Engineer: The surface to be covered on NrdH-redoxin from Actinomycetes spans strands, helices and loops, with acidic and basic side chains scattered among hydrophobic ones.

The target sequence is: MTVRVRLLTRSGCHLCDDAAEVLARVCGELGERWDSVDVDGDPELRAEYGDQVPVVLLDGREHDSFRVDEARLRADLAR

The starting antibody Fv is: VH: EVQLVESGGGLVQPGRSLRLSCTASGFTFRPYIMSWVRQAPGKGLEWVAEISTKLFGYHTEYAESVKGRFTISRDDSKSIVYLQMNSLRTEDTALYYCTRELPPSSSNSSGGTRGLDVWGKGTTVTVSS VL: DIQMTQSPSSVSASVGDRVTITCRASQSIRSELNWYQQKPGKAPKLLIYAASNLQSGVPSRFSGSGSGTDFTLTISSLQPEDFASYFCQQGYSNPLTFGGGTKVEME

The two are predicted to dock like this:
Amino acid sequence: MTVRVRLLTRSGCHLCDDAAEVLARVCGELGERWDSVDVDGDPELRAEYGDQVPVVLLDGREHDSFRVDEARLRADLAR
Amino acid sequence: EVQLVESGGGLVQPGRSLRLSCTASGFTFRPYIMSWVRQAPGKGLEWVAEISTKLFGYHTEYAESVKGRFTISRDDSKSIVYLQMNSLRTEDTALYYCTRELPPSSSNSSGGTRGLDVWGKGTTVTVSS
Amino acid sequence: DIQMTQSPSSVSASVGDRVTITCRASQSIRSELNWYQQKPGKAPKLLIYAASNLQSGVPSRFSGSGSGTDFTLTISSLQPEDFASYFCQQGYSNPLTFGGGTKVEME
């Protein structure tokens, strides 16, 4: 099954931890797959997104940065 | 100037293959989702395939009518999108456009709109006996 | 799949006329509706995204409205360069789908 939700993160990022908690709960409730990617593990990701983490991607598209709008996430996952 | 240029179309017999290319210039290519849309003579527009970015492992999706026969791919180092078309059928006859998808606005609560803001001129594929 | 039904299929109009084109989705697409113009022999050009947002470089005589299932493109005062075909497209879910088009032609 395709991963619909991806979280871009960095080590030691409290906002990233908060976002992950929301994603784990919402995606778990809705039966959706998600994962996380550490931007520091890829020079291109670090250059492109390193100052914007956490970044939530949905269906290959940027959805939120810094914090998760849970109501919007639920609505967009229902598509 | 932002530009997409398609090539590789032609006249082929049913069952044969063609590979289309789309060369992008004038913008940073890597972060854009790219698509192919076709238009049969005198007909409407049909979305064919899309390819995501490196962030999503270059995930692909296809119209049901082409699934299993067509493969979209991209080379970010050359700013090129490809469409490999196998087992071509007469109903695949169309003008094939390469398109760029507008990214969603991260500050907008409505999410992305998936508008196609840049189109090439298209390349014609004719599948005929 | 979400079907997009466009009406009318054609309209005859004169320069200066107000032209209204409608697009109906088979289910709610919220505001994920885009409008395109296509002139003969040319690629489509994005006019309006997210139901009502005017794409850069598009004249202000074009406007869009609607949400849910019913959407409208309006040309407030038709100009000679506006004789063309117009398409709606939903961006809500794959497969992306287009309306059948509306041809705006000179009376």
């Amino acid at each position: 099954m395709t991963v619909r939700v991806r979280l871009l993160t960095r080590s030691g990022c409290h906002l990233c931890d908060d976002a992950a908690e929301v994603l784990a709960r919402v995606c778990g409730e809705l039966g959706e797959r998600w994962d996380s990617v550490d931007v520091d593990g890829d020079p291109e990701l670090r250059a492109e997104y390193g100052d914007q983490v956490p970044v939530v991607l949905l269906d290959g598209r940027e959805h939120d940065s810094f914090r998760v709008d849970e109501a919007r996430l639920r609505a967009d996952l229902a598509r | 100037e932002v530009q997409l240029v398609e090539s590789g179309g032609g006249l082929v017999q049913p069952g044969r293959s063609l590979r289309l290319s789309c060369t992008a210039s004038g913008f940073t290519f890597r972060p854009y989702i790219m698509s192919w849309v076709r238009q049969a003579p005198g007909k409407g527009l049909e979305w064919v395939a899309e390819i995501s970015t490196k962030l999503f492992g270059y995930h692909t999706e296809y119209a049901e009518s082409v699934k299993g026969r067509f493969t979209i791919s991209r080379d970010d180092s050359k700013s090129i999108v490809y469409l490999q078309m196998n087992s071509l059928r007469t109903e695949d006859t169309a003008l094939y456009y390469c398109t760029r998808e507008l990214p969603p606005s991260s500050s907008n609560s409505s999410g992305g709109t998936r508008g196609l803001d840049v189109w090439g001129k298209g390349t014609t594929v004719t599948v005929s006996s | 799949d979400i079907q997009m039904t466009q009406s009318p299929s054609s309209v005859s109009a004169s320069v200066g006329d107000r032209v209204t084109i409608t697009c109906r989705a088979s289910q709610s697409i919220r505001s994920e509706l885009n409008w395109y113009q296509q002139k003969p022999g040319k690629a489509p050009k994005l006019l309006i995204y997210a139901a009502s947002n005017l794409q850069s470089g598009v004249p202000s005589r074009f406007s869009g409205s609607g949400s849910g299932t019913d959407f409208t493109l309006t040309i407030s005062s038709l100009q000679p360069e506006d004789f063309a075909s117009y398409f709606c497209q939903q961006g809500y879910s794959n497969p992306l789908t287009f309306g059948g088009g509306t041809k705006v032609e000179m009376e």

Analyst: All structures and binding outcomes here are computed, and none is measured. Binder residues carry a VH or VL label and are numbered sequentially along each chain, without an antibody numbering scheme.

Engineer: Suppose the first round swaps in VH R114P, in CDR-H3. Would that be an upgrade for predicted binding?

Analyst: The start has no reliable pose, so the arginine's contacts are unknown. The prediction is a downgrade, and the pose stays uncertain. Proline may restrict the loop unhelpfully.

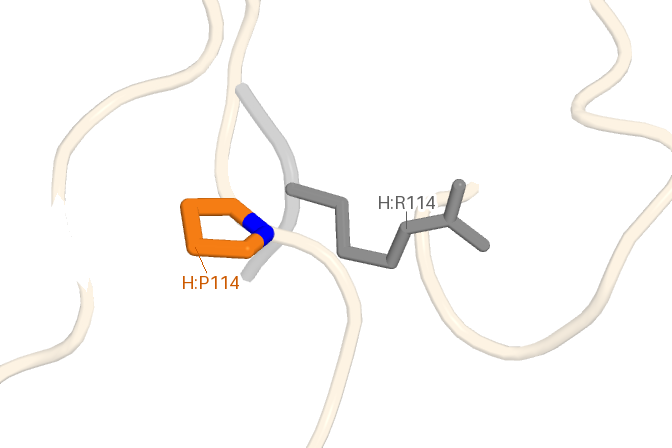
VH R114P, with the old binder laid onto the new pose, the old side chain gray and the new orange; target residues, blue in close-ups, are too distant to appear. In every panel, a dashed line is a polar contact in that particular model; the description keeps to bonds found in a majority of the models.

Engineer: Is the start predicted to bind better or worse after VH G57S+E101R+N108D, across CDR-H2 and CDR-H3?

Analyst: None of the old residues has a known partner. Worse, the prediction says. The variant reverses one charge and adds another, but without a dependable pose, contacts cannot explain the result.

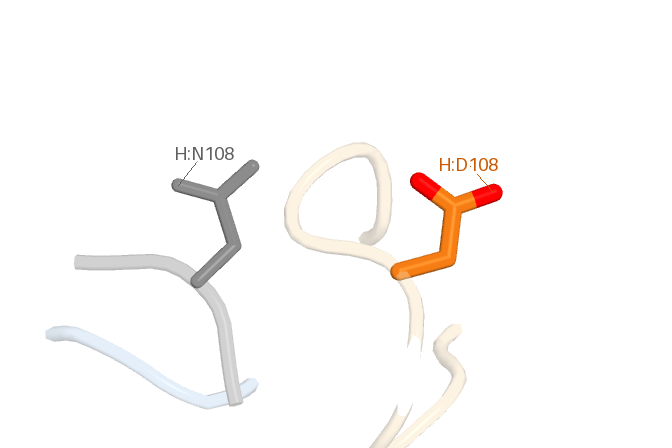
VH N108D, with the old binder laid onto the new pose and no target residue near enough to draw.

Engineer: Is complex formation favoured or disfavoured by VH N108G+R114F in CDR-H3 with VL R30S in CDR-L1?

Analyst: Again the old contacts are unknown. Formation is predicted to be disfavoured, and the placement remains unclear. Losing two arginines might matter near the target's acidic residues, but no single substitution can be blamed.

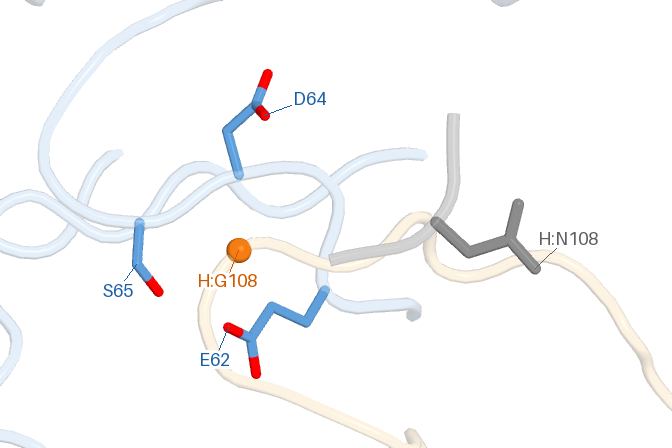
VH N108G, with the old binder laid onto the new pose, beside target E62, D64 and S65.

Engineer: With VH P31R+E101Q+P104H, in CDR-H1 and CDR-H3, would the binder be expected to hold on more firmly?

Analyst: The two prolines and the glutamate cannot be placed against the target. The expected hold is less firm. No trustworthy pose emerges to show why.

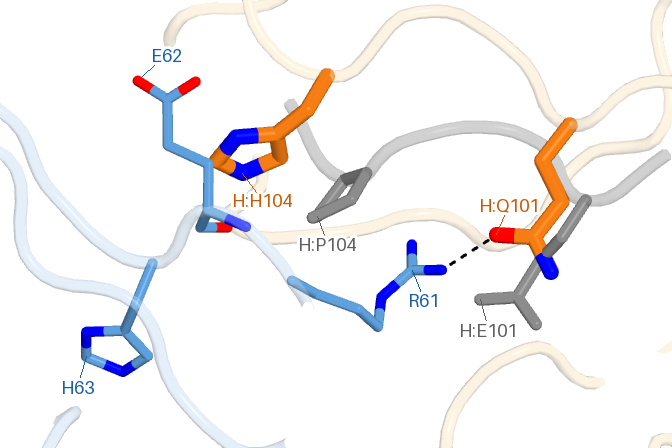
VH P104H+E101Q with target R61, E62 and H63.

Engineer: Suppose someone swaps in VL Y92W, in CDR-L3. Is that an upgrade?

Analyst: The tyrosine's partners are unresolved too. It is a predicted downgrade, so the start remains the running best. The larger ring may fit poorly, though the pose is too doubtful to tell.

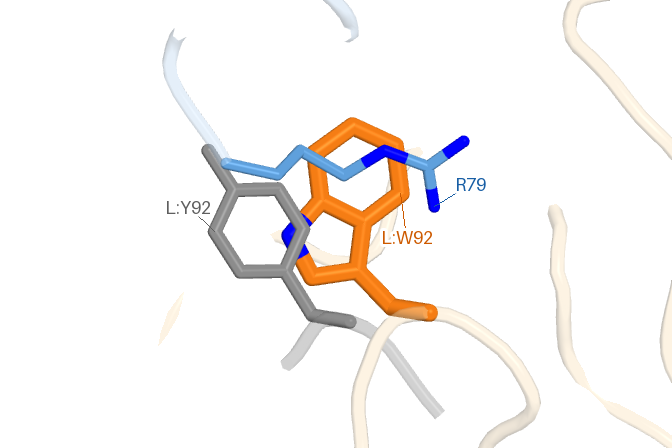
VL Y92W with target R79.

Engineer: Would computed binding be better or worse after VH G57N+G112N?

Analyst: These glycines, in CDR-H2 and CDR-H3, have no assignable contacts. Predicted binding is better, and this becomes the running best. There is now a credible pose, with VH N112 grazing target R61 and E62 and VH N57 making no consistent contact. Replacing flexible glycines may steady the loops, but the two effects cannot be separated.

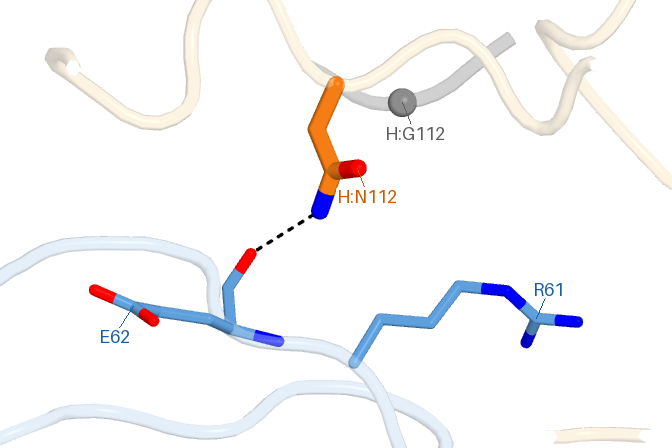
VH G112N with target R61 and E62.

Engineer: Is complex formation favoured or disfavoured by adding VH S52V, in CDR-H2?

Analyst: The serine only brushes target G60. Formation is favoured in the prediction, and the substitution is kept. Valine rests against G60. Glycine leaves its backbone exposed, and a branched nonpolar side chain probably covers it better than serine does.

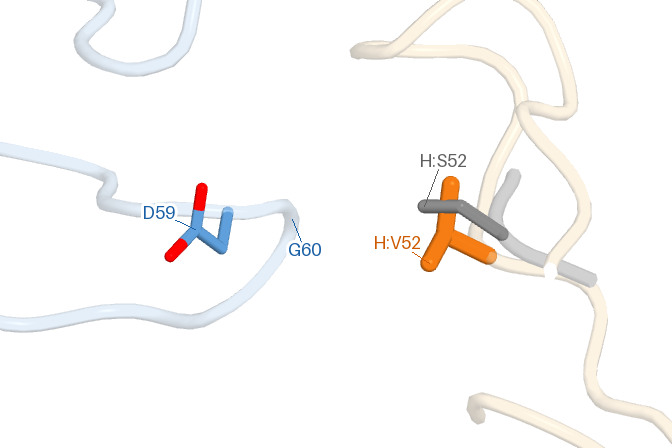
VH S52V with target D59 and G60.

Engineer: Is VH P31R alone, in CDR-H1, predicted to make the running best hold on more firmly?

Analyst: The proline has no lasting contact. The modelled hold is about as firm as before, so proline stays. Arginine lies against target E48 and forms a salt bridge with it, but the cost of shedding water and ordering a long side chain may cancel the gain.

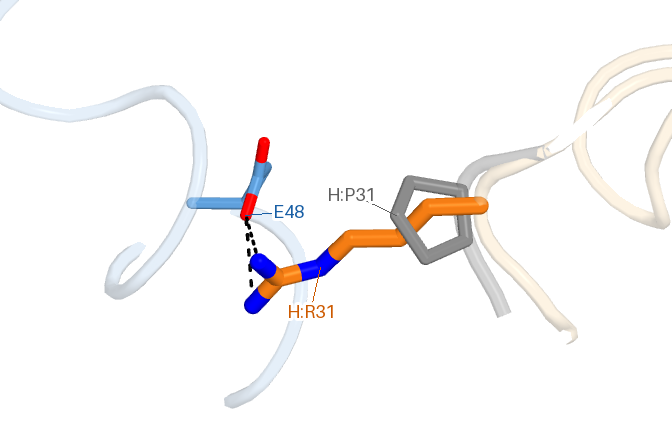
VH P31R with target E48.

Engineer: Suppose VH P104G goes into CDR-H3. Would that be an upgrade?

Analyst: The proline sits against target E62. Yes, a predicted upgrade, and the new running best. Glycine hardly reaches E62, but nearby VH S106 gains a hydrogen bond to it and settles against target D64 and S65. Extra flexibility plausibly lets that neighbour move into place.

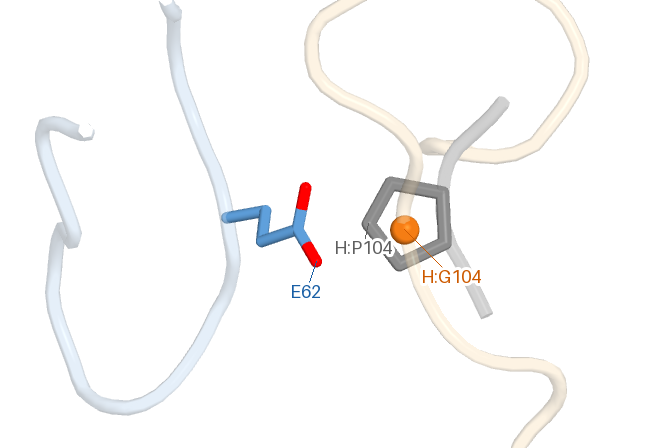
VH P104G with target E62.

Engineer: Is it expected to bind better or worse after VH I33Y+E50M+S106D, one in each VH CDR?

Analyst: VH I33 leans on target R61, and VH E50 forms a salt bridge with it. VH S106 hydrogen-bonds to target E62 and the D64 backbone, and touches D64 and S65. Predicted binding is far worse, so none is kept. The pose is no longer reliable. Methionine cannot make the salt bridge, tyrosine may crowd R61, and aspartate brings negative charge to an acidic patch. Any of these could contribute.

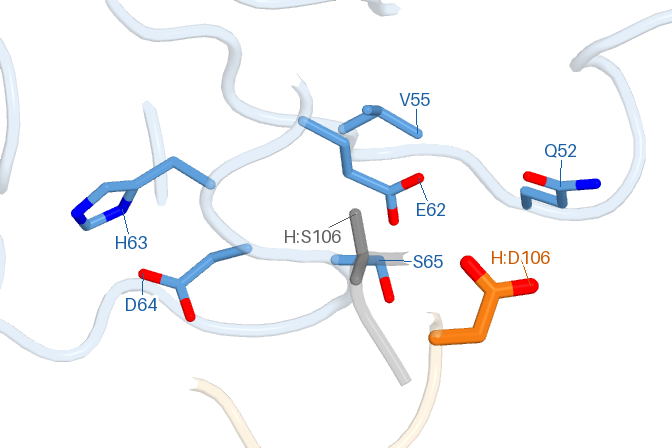
VH S106D with target Q52, V55 and E62 through S65.

Engineer: Is formation favoured or disfavoured by VH V52I+S105T?

Analyst: The valine covers target G60, while the CDR-H3 serine skims target E62. Neither, as computed, so the running best stands. Isoleucine and threonine repeat those contacts, suggesting that the added bulk finds nothing useful to do.

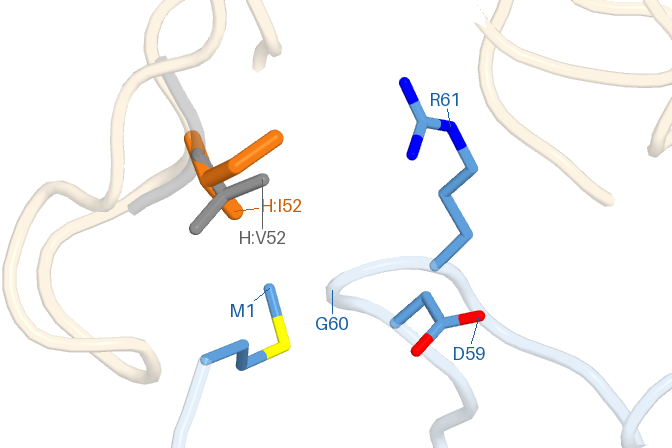
VH V52I with target M1, D59, G60 and R61.

Engineer: With VH S105K instead, would the modelled hold be firmer?

Analyst: That serine has just its glancing contact with target E62. The expected hold is about the same, and serine stays. Lysine forms a salt bridge with target E48, and VH R30 meets target E44, but VH S106 loses a hydrogen bond to target E62 and its contact with S65. Gains and losses seem to balance.

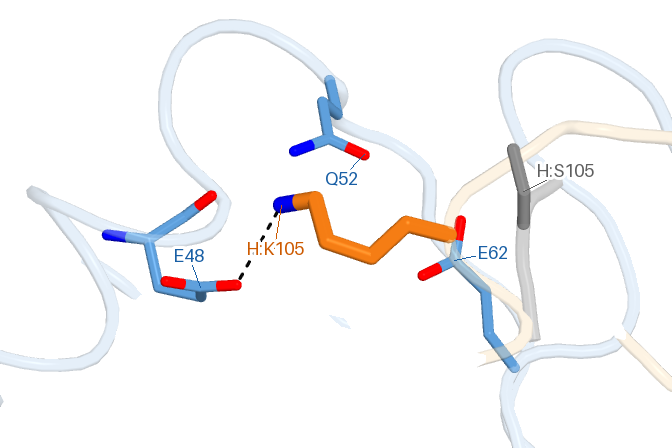
VH S105K with target E48, Q52 and E62.

Engineer: Suppose a round combines VH P31R+G104P with VL E32H, in CDR-L1. Is that an upgrade?

Analyst: VH P31 has no stable partner, and VH G104 grazes target E62. VL E32 forms a salt bridge with target R79 but lies near the like-charged D76. Yes, a predicted upgrade, and all three carry forward.

VH R31 now rests on target E48, VH P104 rests on E62, and VL H32 just reaches R79. VH R30 and K54 gain salt bridges to target E48 and D42 respectively, and VH L55 meets target Y49. VH S106 loses a hydrogen bond to target E62 and its packing against D64 and S65.

This design differs from the neutral VH P31R variant only by VL E32H, which points to histidine as the useful change in this setting. Relief of repulsion from target D76 may be part of the reason.

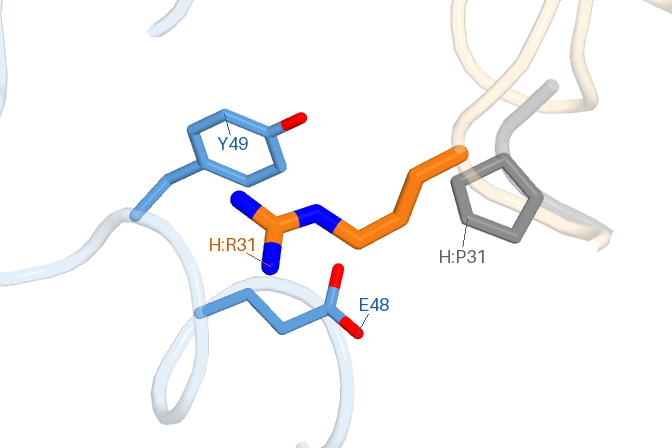
VH P31R with target E48 and Y49.

Engineer: Would predicted binding be better or worse after VH N57H, in CDR-H2?

Analyst: The asparagine makes only slight contact with target R6. Far worse, by prediction, so asparagine stays. Histidine touches R6 just as lightly, but VH K54 loses its salt bridge to target D42 and VH F56 leaves target V3. Asparagine may support a loop shape that positions those neighbours.

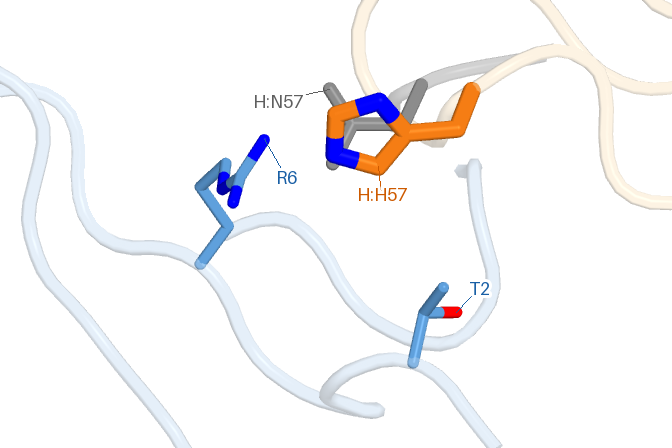
VH N57H with target T2 and R6.

Engineer: Is complex formation favoured or disfavoured by VL H32G?

Analyst: The histidine only brushes target R79. Formation is predicted to be strongly disfavoured, and histidine is retained. Glycine makes no steady contact. Although VH S109 gains a backbone hydrogen bond to target R72, VH V52, K54 and F56 lose their respective contacts with target G60, D42 and V3. Glycine also lacks a negative charge, so removing charge seems insufficient. Histidine's bulk may help orient the whole Fv.

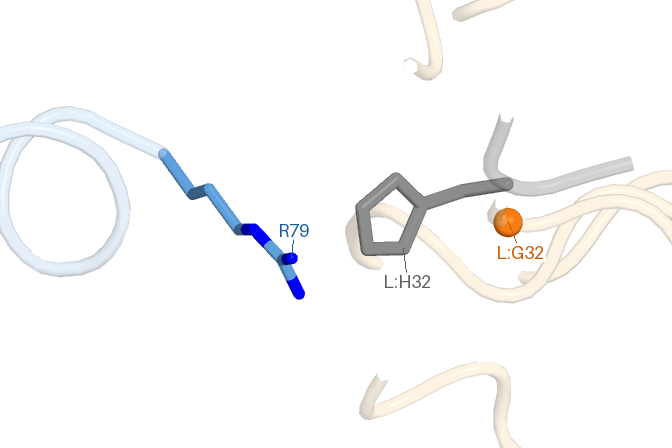
VL H32G with target R79.

Engineer: With VH I33M+N112G and VL H32E, would the binder be expected to hold on more firmly?

Analyst: VH I33 and N112 both lie against target R61, and N112 has a backbone hydrogen bond to target R79, which VL H32 skims. The predicted hold is far less firm, so the running best is unchanged.

Methionine keeps the R61 contact, glycine merely grazes target R72, and glutamate again pairs with R79 close to target D76. VH R31 gains contacts with target Y49, Q52 and E62, but VH K54 loses target D42, and VH F56 loses target V3 and R4. The two reversions are plausible causes, though this round isolates nothing.

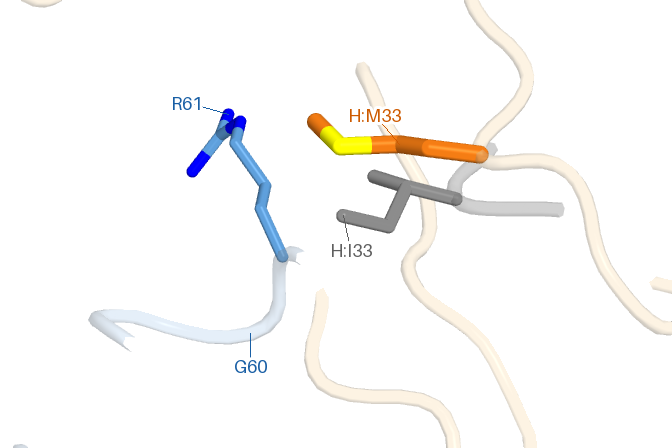
VH I33M with target G60 and R61.

Engineer: Which design comes out best overall?

Analyst: The one carrying VH P31R+S52V+G57N+G112N and VL E32H, with VH P104 as in the start. Its predicted binding is far better than the start's, and its interface is modelled with confidence.

Its sequence is: VH: EVQLVESGGGLVQPGRSLRLSCTASGFTFRRYIMSWVRQAPGKGLEWVAEIVTKLFNYHTEYAESVKGRFTISRDDSKSIVYLQMNSLRTEDTALYYCTRELPPSSSNSSGNTRGLDVWGKGTTVTVSS VL: DIQMTQSPSSVSASVGDRVTITCRASQSIRSHLNWYQQKPGKAPKLLIYAASNLQSGVPSRFSGSGSGTDFTLTISSLQPEDFASYFCQQGYSNPLTFGGGTKVEME

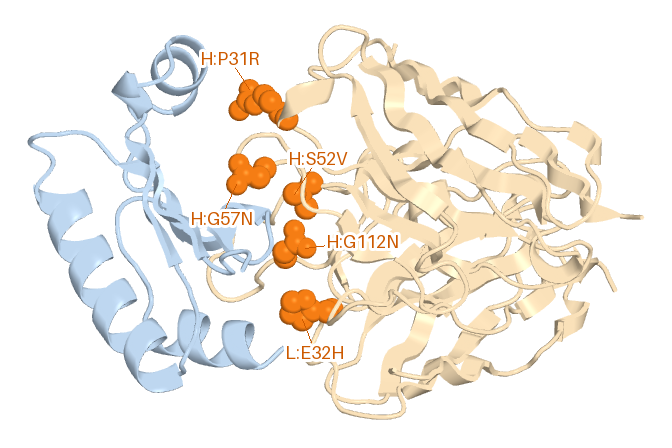
The whole final complex, with the target pale blue, the binder pale orange and side chains that differ from the start as orange spheres.

Engineer: What does this target want from a binder?

Analyst: The predictions favour a hydrophobic CDR-H2. VH L55 lies against target L45, Y49 and L57, while VH F56 covers target V3, R4, R6, L57, D59 and G60. Valine or isoleucine at VH 52 suits target G60.

They also favour acidic VH E50 and E101 pairing with target R61, with VH I33, N112 and R114 packed around it. Basic VH R30, VH K54 and VL R30 meet target E48, D42 and D76 respectively. Target R79 takes backbone hydrogen bonds from VH N112, VL G91 and VL Y92. Many of these roles rest on the modelled structure without a single-substitution test.

Light contacts can matter too: the predictions prefer asparagine over histidine at VH 57, and histidine over glutamate or glycine at VL 32. They argue against reworking the residues around target R61 wholesale, loosening VH K54 and F56, or counting on an extra salt bridge to target E48 to improve predicted binding by itself.